Nanobody variants against an ArsR family regulator

The target was an ArsR family transcriptional regulator from Peptoniphilus.

Target sequence: MDLEKIKEEVDKFTRDEKVLNHLSGIFKVLADPTRLRIIYTLSMGELCVTDISETLEMTQSSISHQLAILKSRDLIKVRKVGRKSYYSLDDDHVLSLFEGGYEHASHKH

Starting nanobody, numbered sequentially along the chain: EVQLVESGGGLVQPGGSLRLSCAASGFPLRIKVMSWVRQAPGKGLEWIGRIVVFGGTFYNPSLKSLVTISRDNSKNTLYLQMNSLRAEDTATYYCARVAINARANEPPLIGLDYWGQGTTVTVSS

Predicted complex (target, then binder):
Amino acid sequence: MDLEKIKEEVDKFTRDEKVLNHLSGIFKVLADPTRLRIIYTLSMGELCVTDISETLEMTQSSISHQLAILKSRDLIKVRKVGRKSYYSLDDDHVLSLFEGGYEHASHKH
Amino acid sequence: EVQLVESGGGLVQPGGSLRLSCAASGFPLRIKVMSWVRQAPGKGLEWIGRIVVFGGTFYNPSLKSLVTISRDNSKNTLYLQMNSLRAEDTATYYCARVAINARANEPPLIGLDYWGQGTTVTVSS
Repeated sequence: MDLEKIKEEVDKFTRDEKVLNHLSGIFKVLADPTRLRIIYTLSMGELCVTDISETLEMTQSSISHQLAILKSRDLIKVRKVGRKSYYSLDDDHVLSLFEGGYEHASHKH
Repeated sequence: EVQLVESGGGLVQPGGSLRLSCAASGFPLRIKVMSWVRQAPGKGLEWIGRIVVFGGTFYNPSLKSLVTISRDNSKNTLYLQMNSLRAEDTATYYCARVAINARANEPPLIGLDYWGQGTTVTVSS
């Protein structure tokens, strides 16, 4: 594949500015140890704020703040049942991103 | 089209060992929580255990000393190793996938979204 064809493919990728910006935002949100702990917690199933707060030994207000950040990039979803909100990972792609990063990081240990 | 296919069942003598396999297709095992479940003839479902994304395992306390769950991500295959088998371990054994939205702190038989057909183990002399 010559450089001109490579440039064409990069230009196509770059022109999709909404996807590129969203992709960048996803990685910025993932670049936080607390949010990674929440993602791993939810990899084992959906939980409400109280359960996540107890699991991670953090306040409910702190957990709610972190969940809002994760939700802003569609990394998690919420299911409301009465007054309770249950959070789960949005789809399998979130797990794939997390697992890929973890595998790469584990090569240094 | 998610598929789970169990194999490795058969007749085994008491005290024997057996390894069951569950071949998964349509999704990578490495990113899913997976469970083993069994059903003895004429009985209800019994949860055996589960394996979580980074390989941690959790077992039914009554079976913990007899079973080991593992997986091979390169073969996309889940395993159940059973040792010191007894007549009461005669059952159909299923692998099942835990749904991404299953409640993490609910009973382990709830939230299983895909099941295999099962493989039958008979423990008899």

All structures and binding effects described here were predicted by computation, and none was measured.

Trial 1 made the swaps Val52Asn and Phe54Val in CDR2 and Asn105Trp in CDR3. Predicted affinity was lower, so the starting design remained the reference, meaning the best design so far and the basis for the next trial. Neither version could be placed reliably on the target, so contacts could not explain the result.

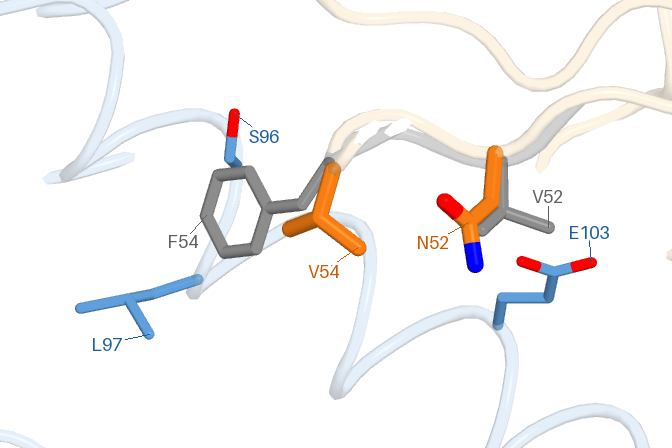
Phe54Val and Val52Asn near target Ser96, Leu97 and Glu103, with the old binder laid onto the new pose, old side chains in gray, new ones in orange and target residues in blue. Only one of the repeated predictions is pictured each time, with dashes for its possible hydrogen bonds; a bond that most other predictions lack is treated as absent in the text.

Trial 2 combined Phe54Trp in CDR2 with Ile100Tyr and Asn101Ser in CDR3. The set was expected to hurt binding and was dropped. It added aromatic bulk to both loops, but the binding mode remained uncertain.

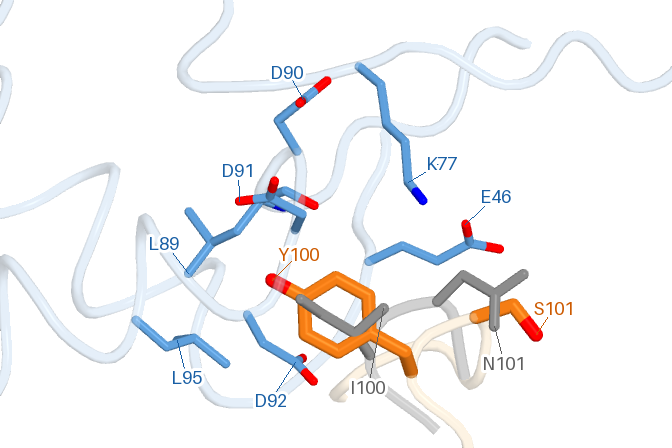
Ile100Tyr and Asn101Ser beside target Glu46, Lys77, Leu89, Asp91 and Leu95.

Trial 3 changed only CDR3, with Ile100His, Asn101Ala and Ala104Tyr. Together these were predicted to be deleterious, and the reference stood. Again there was no dependable complex from which to read a cause.

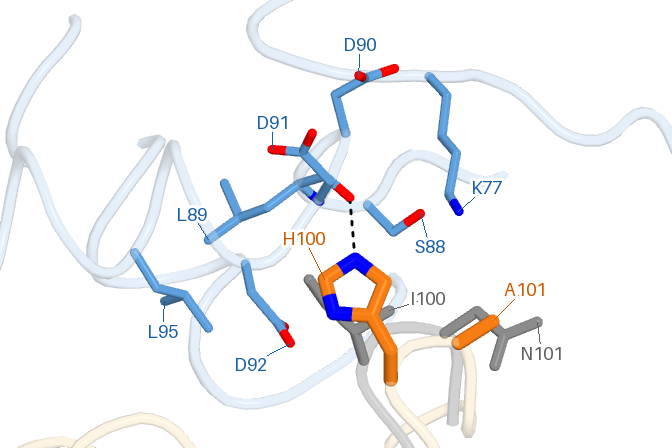
Ile100His and Asn101Ala with target Lys77, Ser88, Leu89, Asp91 and Leu95.

In trial 4, Val33Ala in CDR1 accompanied Asn101His and Ala102Pro in CDR3. The swaps were predicted to diminish binding and were not kept. The nanobody's position stayed unresolved, leaving the loss unexplained.

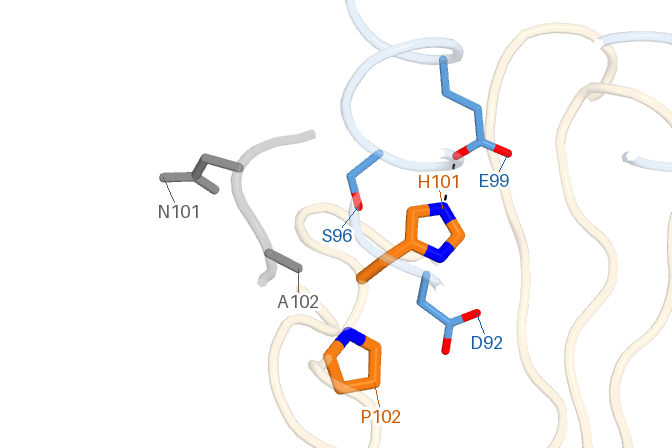
Asn101His and Ala102Pro near target Asp92, Ser96 and Glu99, with the old binder laid onto the new pose.

Trial 5 made the single CDR3 swap Arg103Pro. The modelled interface improved, and this variant became the reference. The nanobody now took up a well-defined position, although its Pro103 only grazed target Glu46. On either side of the proline, binder Ala102 and Ala104 formed backbone hydrogen bonds with the backbone of that glutamate. Proline restricts backbone rotation, so it may have helped by holding the loop in a shape suited to this pairing, though removing the long, charged arginine could also have mattered.

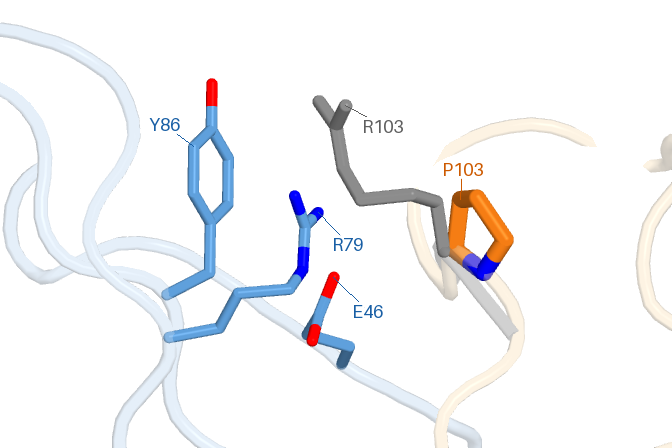
Arg103Pro with target Glu46, Arg79 and Tyr86.

Trial 6 introduced Val53His in CDR2 with Ile100Leu and Ala104His in CDR3. Predicted affinity was far lower, and the reference was retained. Binder Val53 had lightly touched target Ser43 and Leu95, while binder Ile100 had rested against target Leu89, Asp91 and Leu95. Binder Ala104 had sat against target Gly45 and Leu47. The variant lost its defined pose. A histidine at 104 may have crowded the close backbone pairing, but its effect was not isolated.

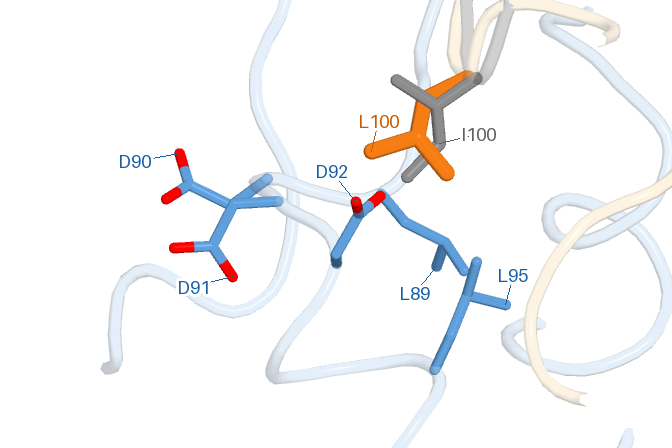
Ile100Leu beside target Leu89, Asp90, Asp91, Asp92 and Leu95.

Trial 7 tested Val52Ala, Ala104Ser and Asn105Asp. The modelled interface deteriorated sharply, and the swaps were discarded. In the reference, binder Val52 lay against target Met44, and binder Ala104 and Asn105 both met target Leu47, with the asparagine also hydrogen bonding to target Asp51. The variant had no reliable placement. Reduced nonpolar contact with the methionine and repulsion between the new aspartate and target Asp51 were both plausible causes.

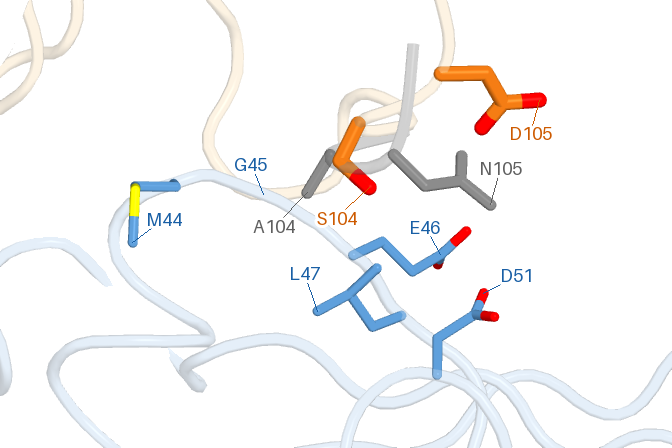
Ala104Ser and Asn105Asp near target Gly45, Glu46, Leu47 and Asp51, with the variant laid onto the earlier design's pose.

Trial 8 altered each CDR, with Arg30Tyr, Phe54Tyr and Asn101Arg. This combination was expected to hurt binding greatly and was set aside. Binder Arg30 had formed a salt bridge with target Glu99, and binder Phe54 had nestled among target Tyr40, Phe98, Glu99 and Tyr102. Binder Asn101 had only brushed target Glu46 and Ser88. An added hydroxyl may have suited the largely aromatic patch poorly, but the new complex was too uncertain to show this.

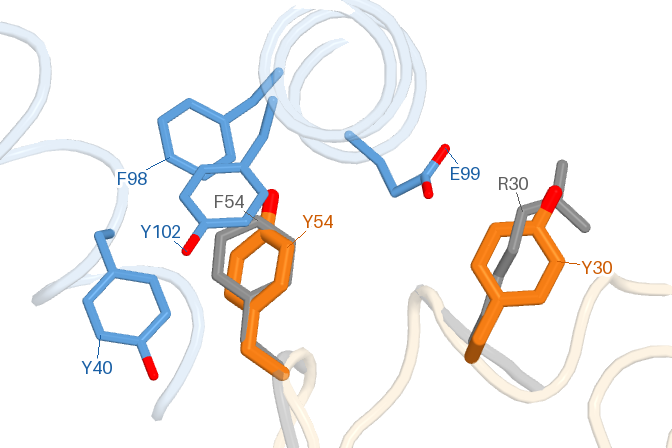
Phe54Tyr and Arg30Tyr with target Tyr40, Phe98, Glu99 and Tyr102.

Trial 9 brought together Lys32Ile, Val52Thr and Phe54Tyr. They were predicted to be strongly deleterious, so the reference held. No trustworthy pose remained. The swaps removed the charge that binder Lys32 had used in a salt bridge with target Asp92, and put hydroxyls on side chains that had faced target Met44 and the aromatic patch. Any of these could have contributed.

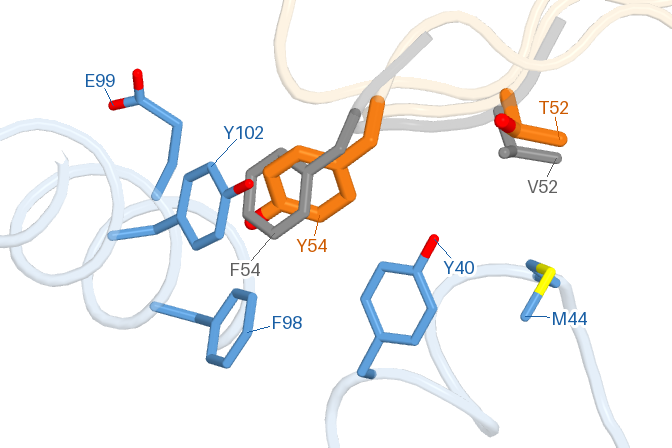
Phe54Tyr and Val52Thr with target Tyr40, Met44, Phe98 and Tyr102.

Trial 10 tested Ile100His alone. Predicted affinity was lower, and isoleucine stayed. Where binder Ile100 had fitted closely against target Leu89, Asp91 and Leu95, histidine made only glancing contacts over a wider area, including target Glu46, Lys77 and the stretch from Ser88 to Asp92. Contact with target Leu95 disappeared. A flat, polar ring apparently could not replace the snug fit of the branched hydrocarbon.

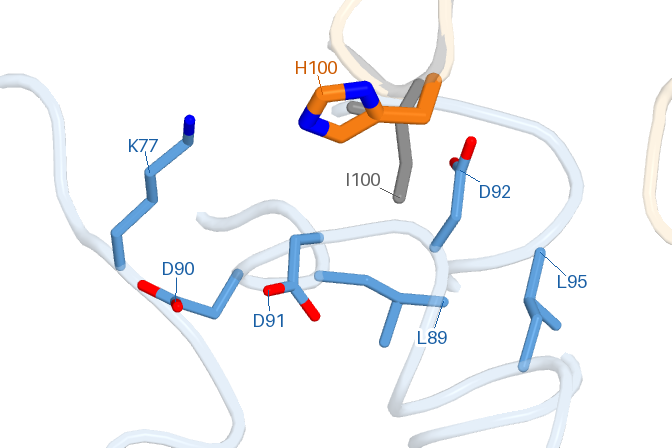
Ile100His among target Lys77, Leu89, Asp91, Asp92 and Leu95.

Trial 11 made one swap in CDR2, Phe54Asp. It was predicted to diminish binding severely and was rejected. The phenylalanine had lain against target Tyr40, Phe98, Glu99 and Tyr102, whereas the aspartate variant found no settled position. A short carboxylate would cover little of those aromatic rings, be costly to strip of water and sit near a like charge, which probably accounted for the loss.

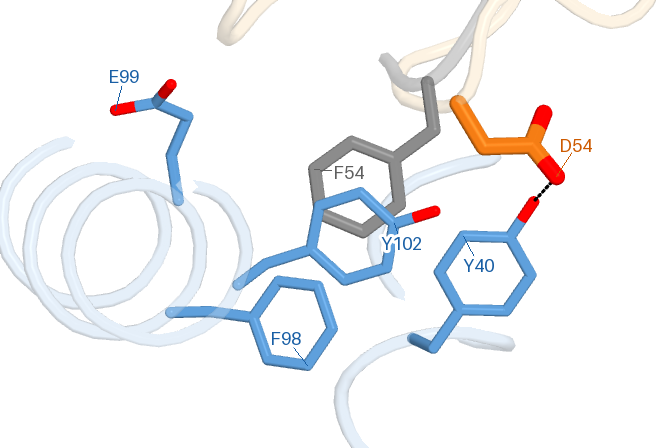
Phe54Asp beside target Tyr40, Phe98, Glu99 and Tyr102.

Trial 12 combined Ile31Ala, Val53Ala and Asn105Glu. Predicted affinity was much lower, leaving the reference unchanged. Binder Ile31 had leaned on target Glu99, and binder Val53 had skimmed target Ser43 and Leu95. The alanines offered these helices less nonpolar surface, and the glutamate put an acid at the position that had bonded to target Asp51. These explanations stayed tentative because the variant could not be placed with confidence.

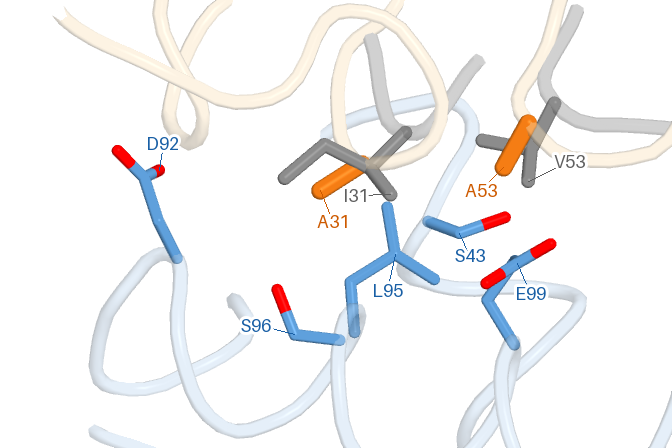
Ile31Ala and Val53Ala with target Ser43, Asp92, Leu95 and Glu99.

Trial 13 introduced Phe54Leu, Ala102Gly and Pro108Asn. The set was predicted to boost binding, and all three swaps entered the reference. Binder Leu54 kept the contacts with target Tyr40, Phe98 and Tyr102 but no longer pressed on Glu99, suggesting that the patch needed a sizeable hydrophobic partner, though not necessarily a ring. Binder Gly102 preserved the backbone hydrogen bond to target Glu46, and binder position 108 had no persistent target contact before or after. The gain could not be assigned to any one swap.

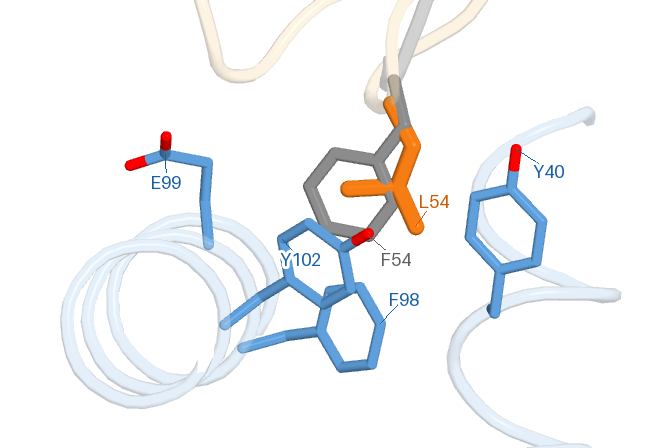
Phe54Leu beside target Tyr40, Phe98, Glu99 and Tyr102.

Trial 14 tested Lys32Leu in CDR1 by itself. The modelled interface deteriorated greatly, and lysine was retained. Its salt bridge to target Asp92 vanished, and leucine made no lasting contact in exchange. Binder Arg97 formed a salt bridge with the same aspartate, but this did not make up the loss. A positive charge therefore seemed to matter specifically at position 32.

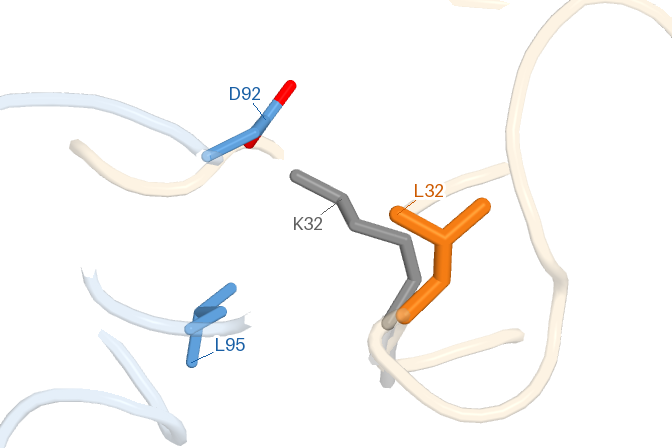
Lys32Leu with target Asp92 and Leu95.

Trial 15 made the swaps Ile31Leu, Leu54Val and Gly102His. They were expected to hurt binding badly and were not carried forward. In the reference, binder Ile31 lay along target Asp92, Leu95 and Glu99, binder Leu54 met the aromatic patch, and binder Gly102 bonded to target Glu46. The variant's binding mode was unresolved. Valine may have been too short for the patch, or histidine too bulky beside the paired backbones.

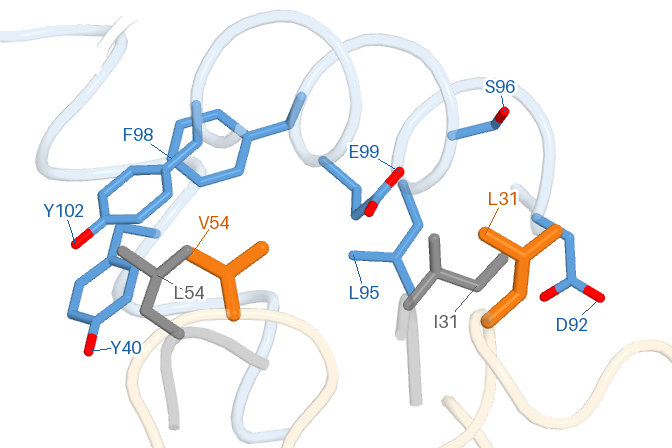
Leu54Val and Ile31Leu with target Tyr40, Asp92, Leu95, Phe98, Glu99 and Tyr102.

Trial 16 examined Asn105Thr alone. The swap was predicted to be roughly neutral, and the reference kept asparagine. Threonine gave up the hydrogen bond to target Asp51 and reduced close contact with target Leu47 to a light touch. That bond apparently contributed little overall, as often happens when water can satisfy the same polar groups.

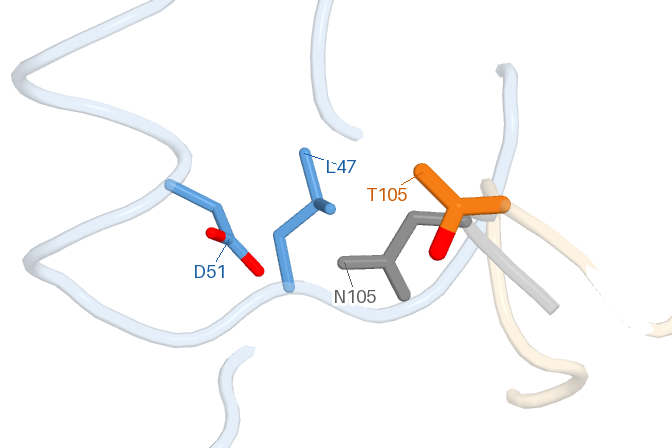
Asn105Thr with target Leu47 and Asp51.

Trial 17 made the single CDR2 swap Val53Leu. Predicted affinity was higher, and the variant became the reference. Valine had by then been resting against target Glu99, while the longer leucine also reached Leu95 and Phe98 on the same helix. Binder Lys32 additionally gained close contact with target Asp92. Fuller coverage of the helix's nonpolar face was the likely benefit.

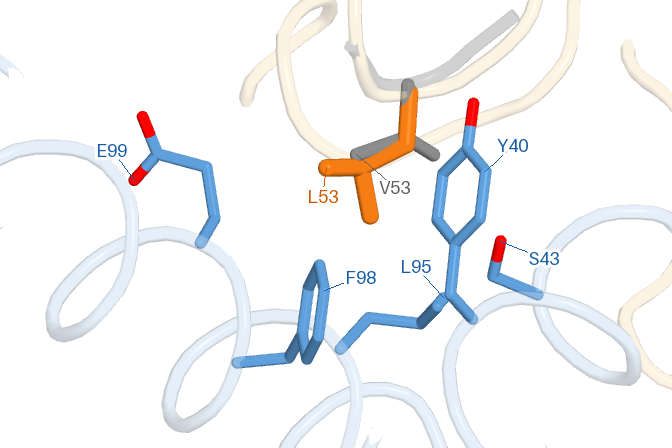
Val53Leu among target Tyr40, Ser43, Leu95, Phe98 and Glu99.

Trial 18 combined Ile31Leu, Leu53Phe and Ile100Val. These were predicted to be highly deleterious and were dropped. Binder Leu31 kept the contacts with target Leu95 and Glu99, binder Phe53 added target Tyr40, and binder Phe58 newly met target Met44. However, binder Val100 traded its predecessor's close fit against target Leu89, Asp91 and Leu95 for scattered light touches. Packing was also lost between binder Leu54 and target Phe98, and between binder Lys32 and target Asp92. The valine may have underfilled its site, or the phenylalanine may have displaced its neighbours.

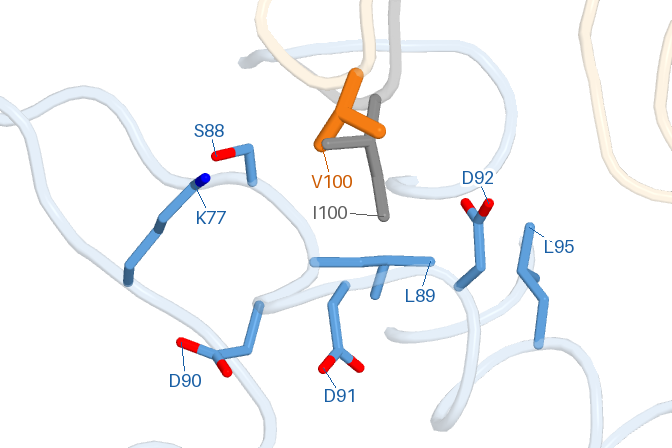
Ile100Val among target Lys77, Ser88, Leu89, Asp91, Asp92 and Leu95.

Trial 19 introduced Arg30Val, Gly102Ala and Asn105Thr. The combination was predicted to be beneficial and became the reference. Binder Val30 stayed against target Glu99 without the former salt bridge, the restored Ala102 kept the backbone bond to target Glu46, and binder Thr105 again lost the bond to target Asp51 and only grazed Leu47. Packing also lapsed between binder Leu53 and target Leu95, and between binder Ala104 and target Met44. These contact changes did not explain the gain.

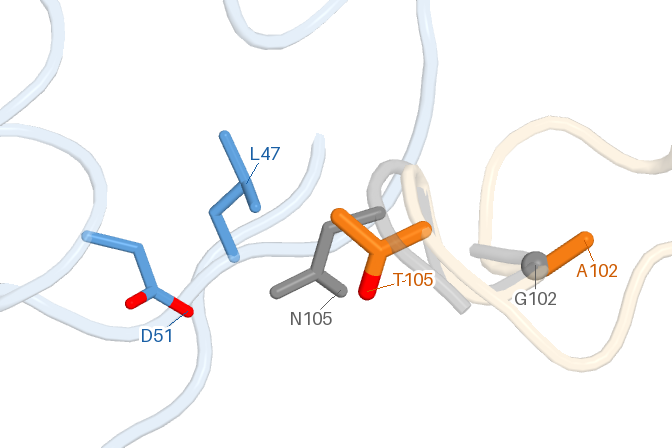
Gly102Ala and Asn105Thr with target Leu47 and Asp51.

The best design overall came from trial 19: EVQLVESGGGLVQPGGSLRLSCAASGFPLVIKVMSWVRQAPGKGLEWIGRIVLLGGTFYNPSLKSLVTISRDNSKNTLYLQMNSLRAEDTATYYCARVAINAPATEPNLIGLDYWGQGTTVTVSS

It differed from the start by Arg30Val, Val53Leu, Phe54Leu, Arg103Pro, Asn105Thr and Pro108Asn. Its predicted affinity was far higher, and its interface was modelled with confidence.

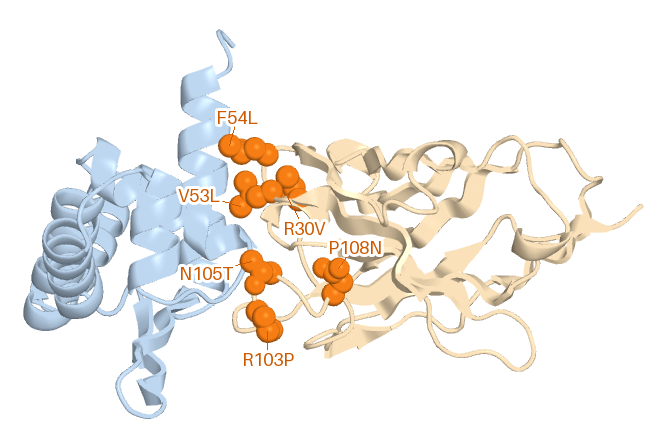
The whole final complex, with the target in pale blue, the binder in pale orange and the side chains that differ from the start as orange spheres.

Against the target's helices, the predictions favored medium-sized hydrophobic side chains. Binder Leu54 met target Tyr40, Phe98 and Tyr102, binder Leu53 met target Phe98 and Glu99, and binder Val52 covered target Met44. In CDR1, Val30 and Ile31 lay against target Glu99, with the isoleucine also reaching target Leu95. The favored charge pair joined binder Lys32 to target Asp92, whereas the salt bridge from binder position 30 and the hydrogen bond from 105 were dispensable. In CDR3, the predictions favored Ile100 against target Leu89, Asp91 and Leu95, and Pro103 flanked by small residues whose backbones paired with target Glu46.

Single swaps argued against an acid at binder position 54, histidine at 100 and leucine in place of Lys32. With less certainty, because they were tested only in combinations, the predictions also disfavored polar or smaller residues at 52, tyrosine or valine at 54, bulky residues at 102 or 104, acids at 105, and even close relatives of isoleucine at 100.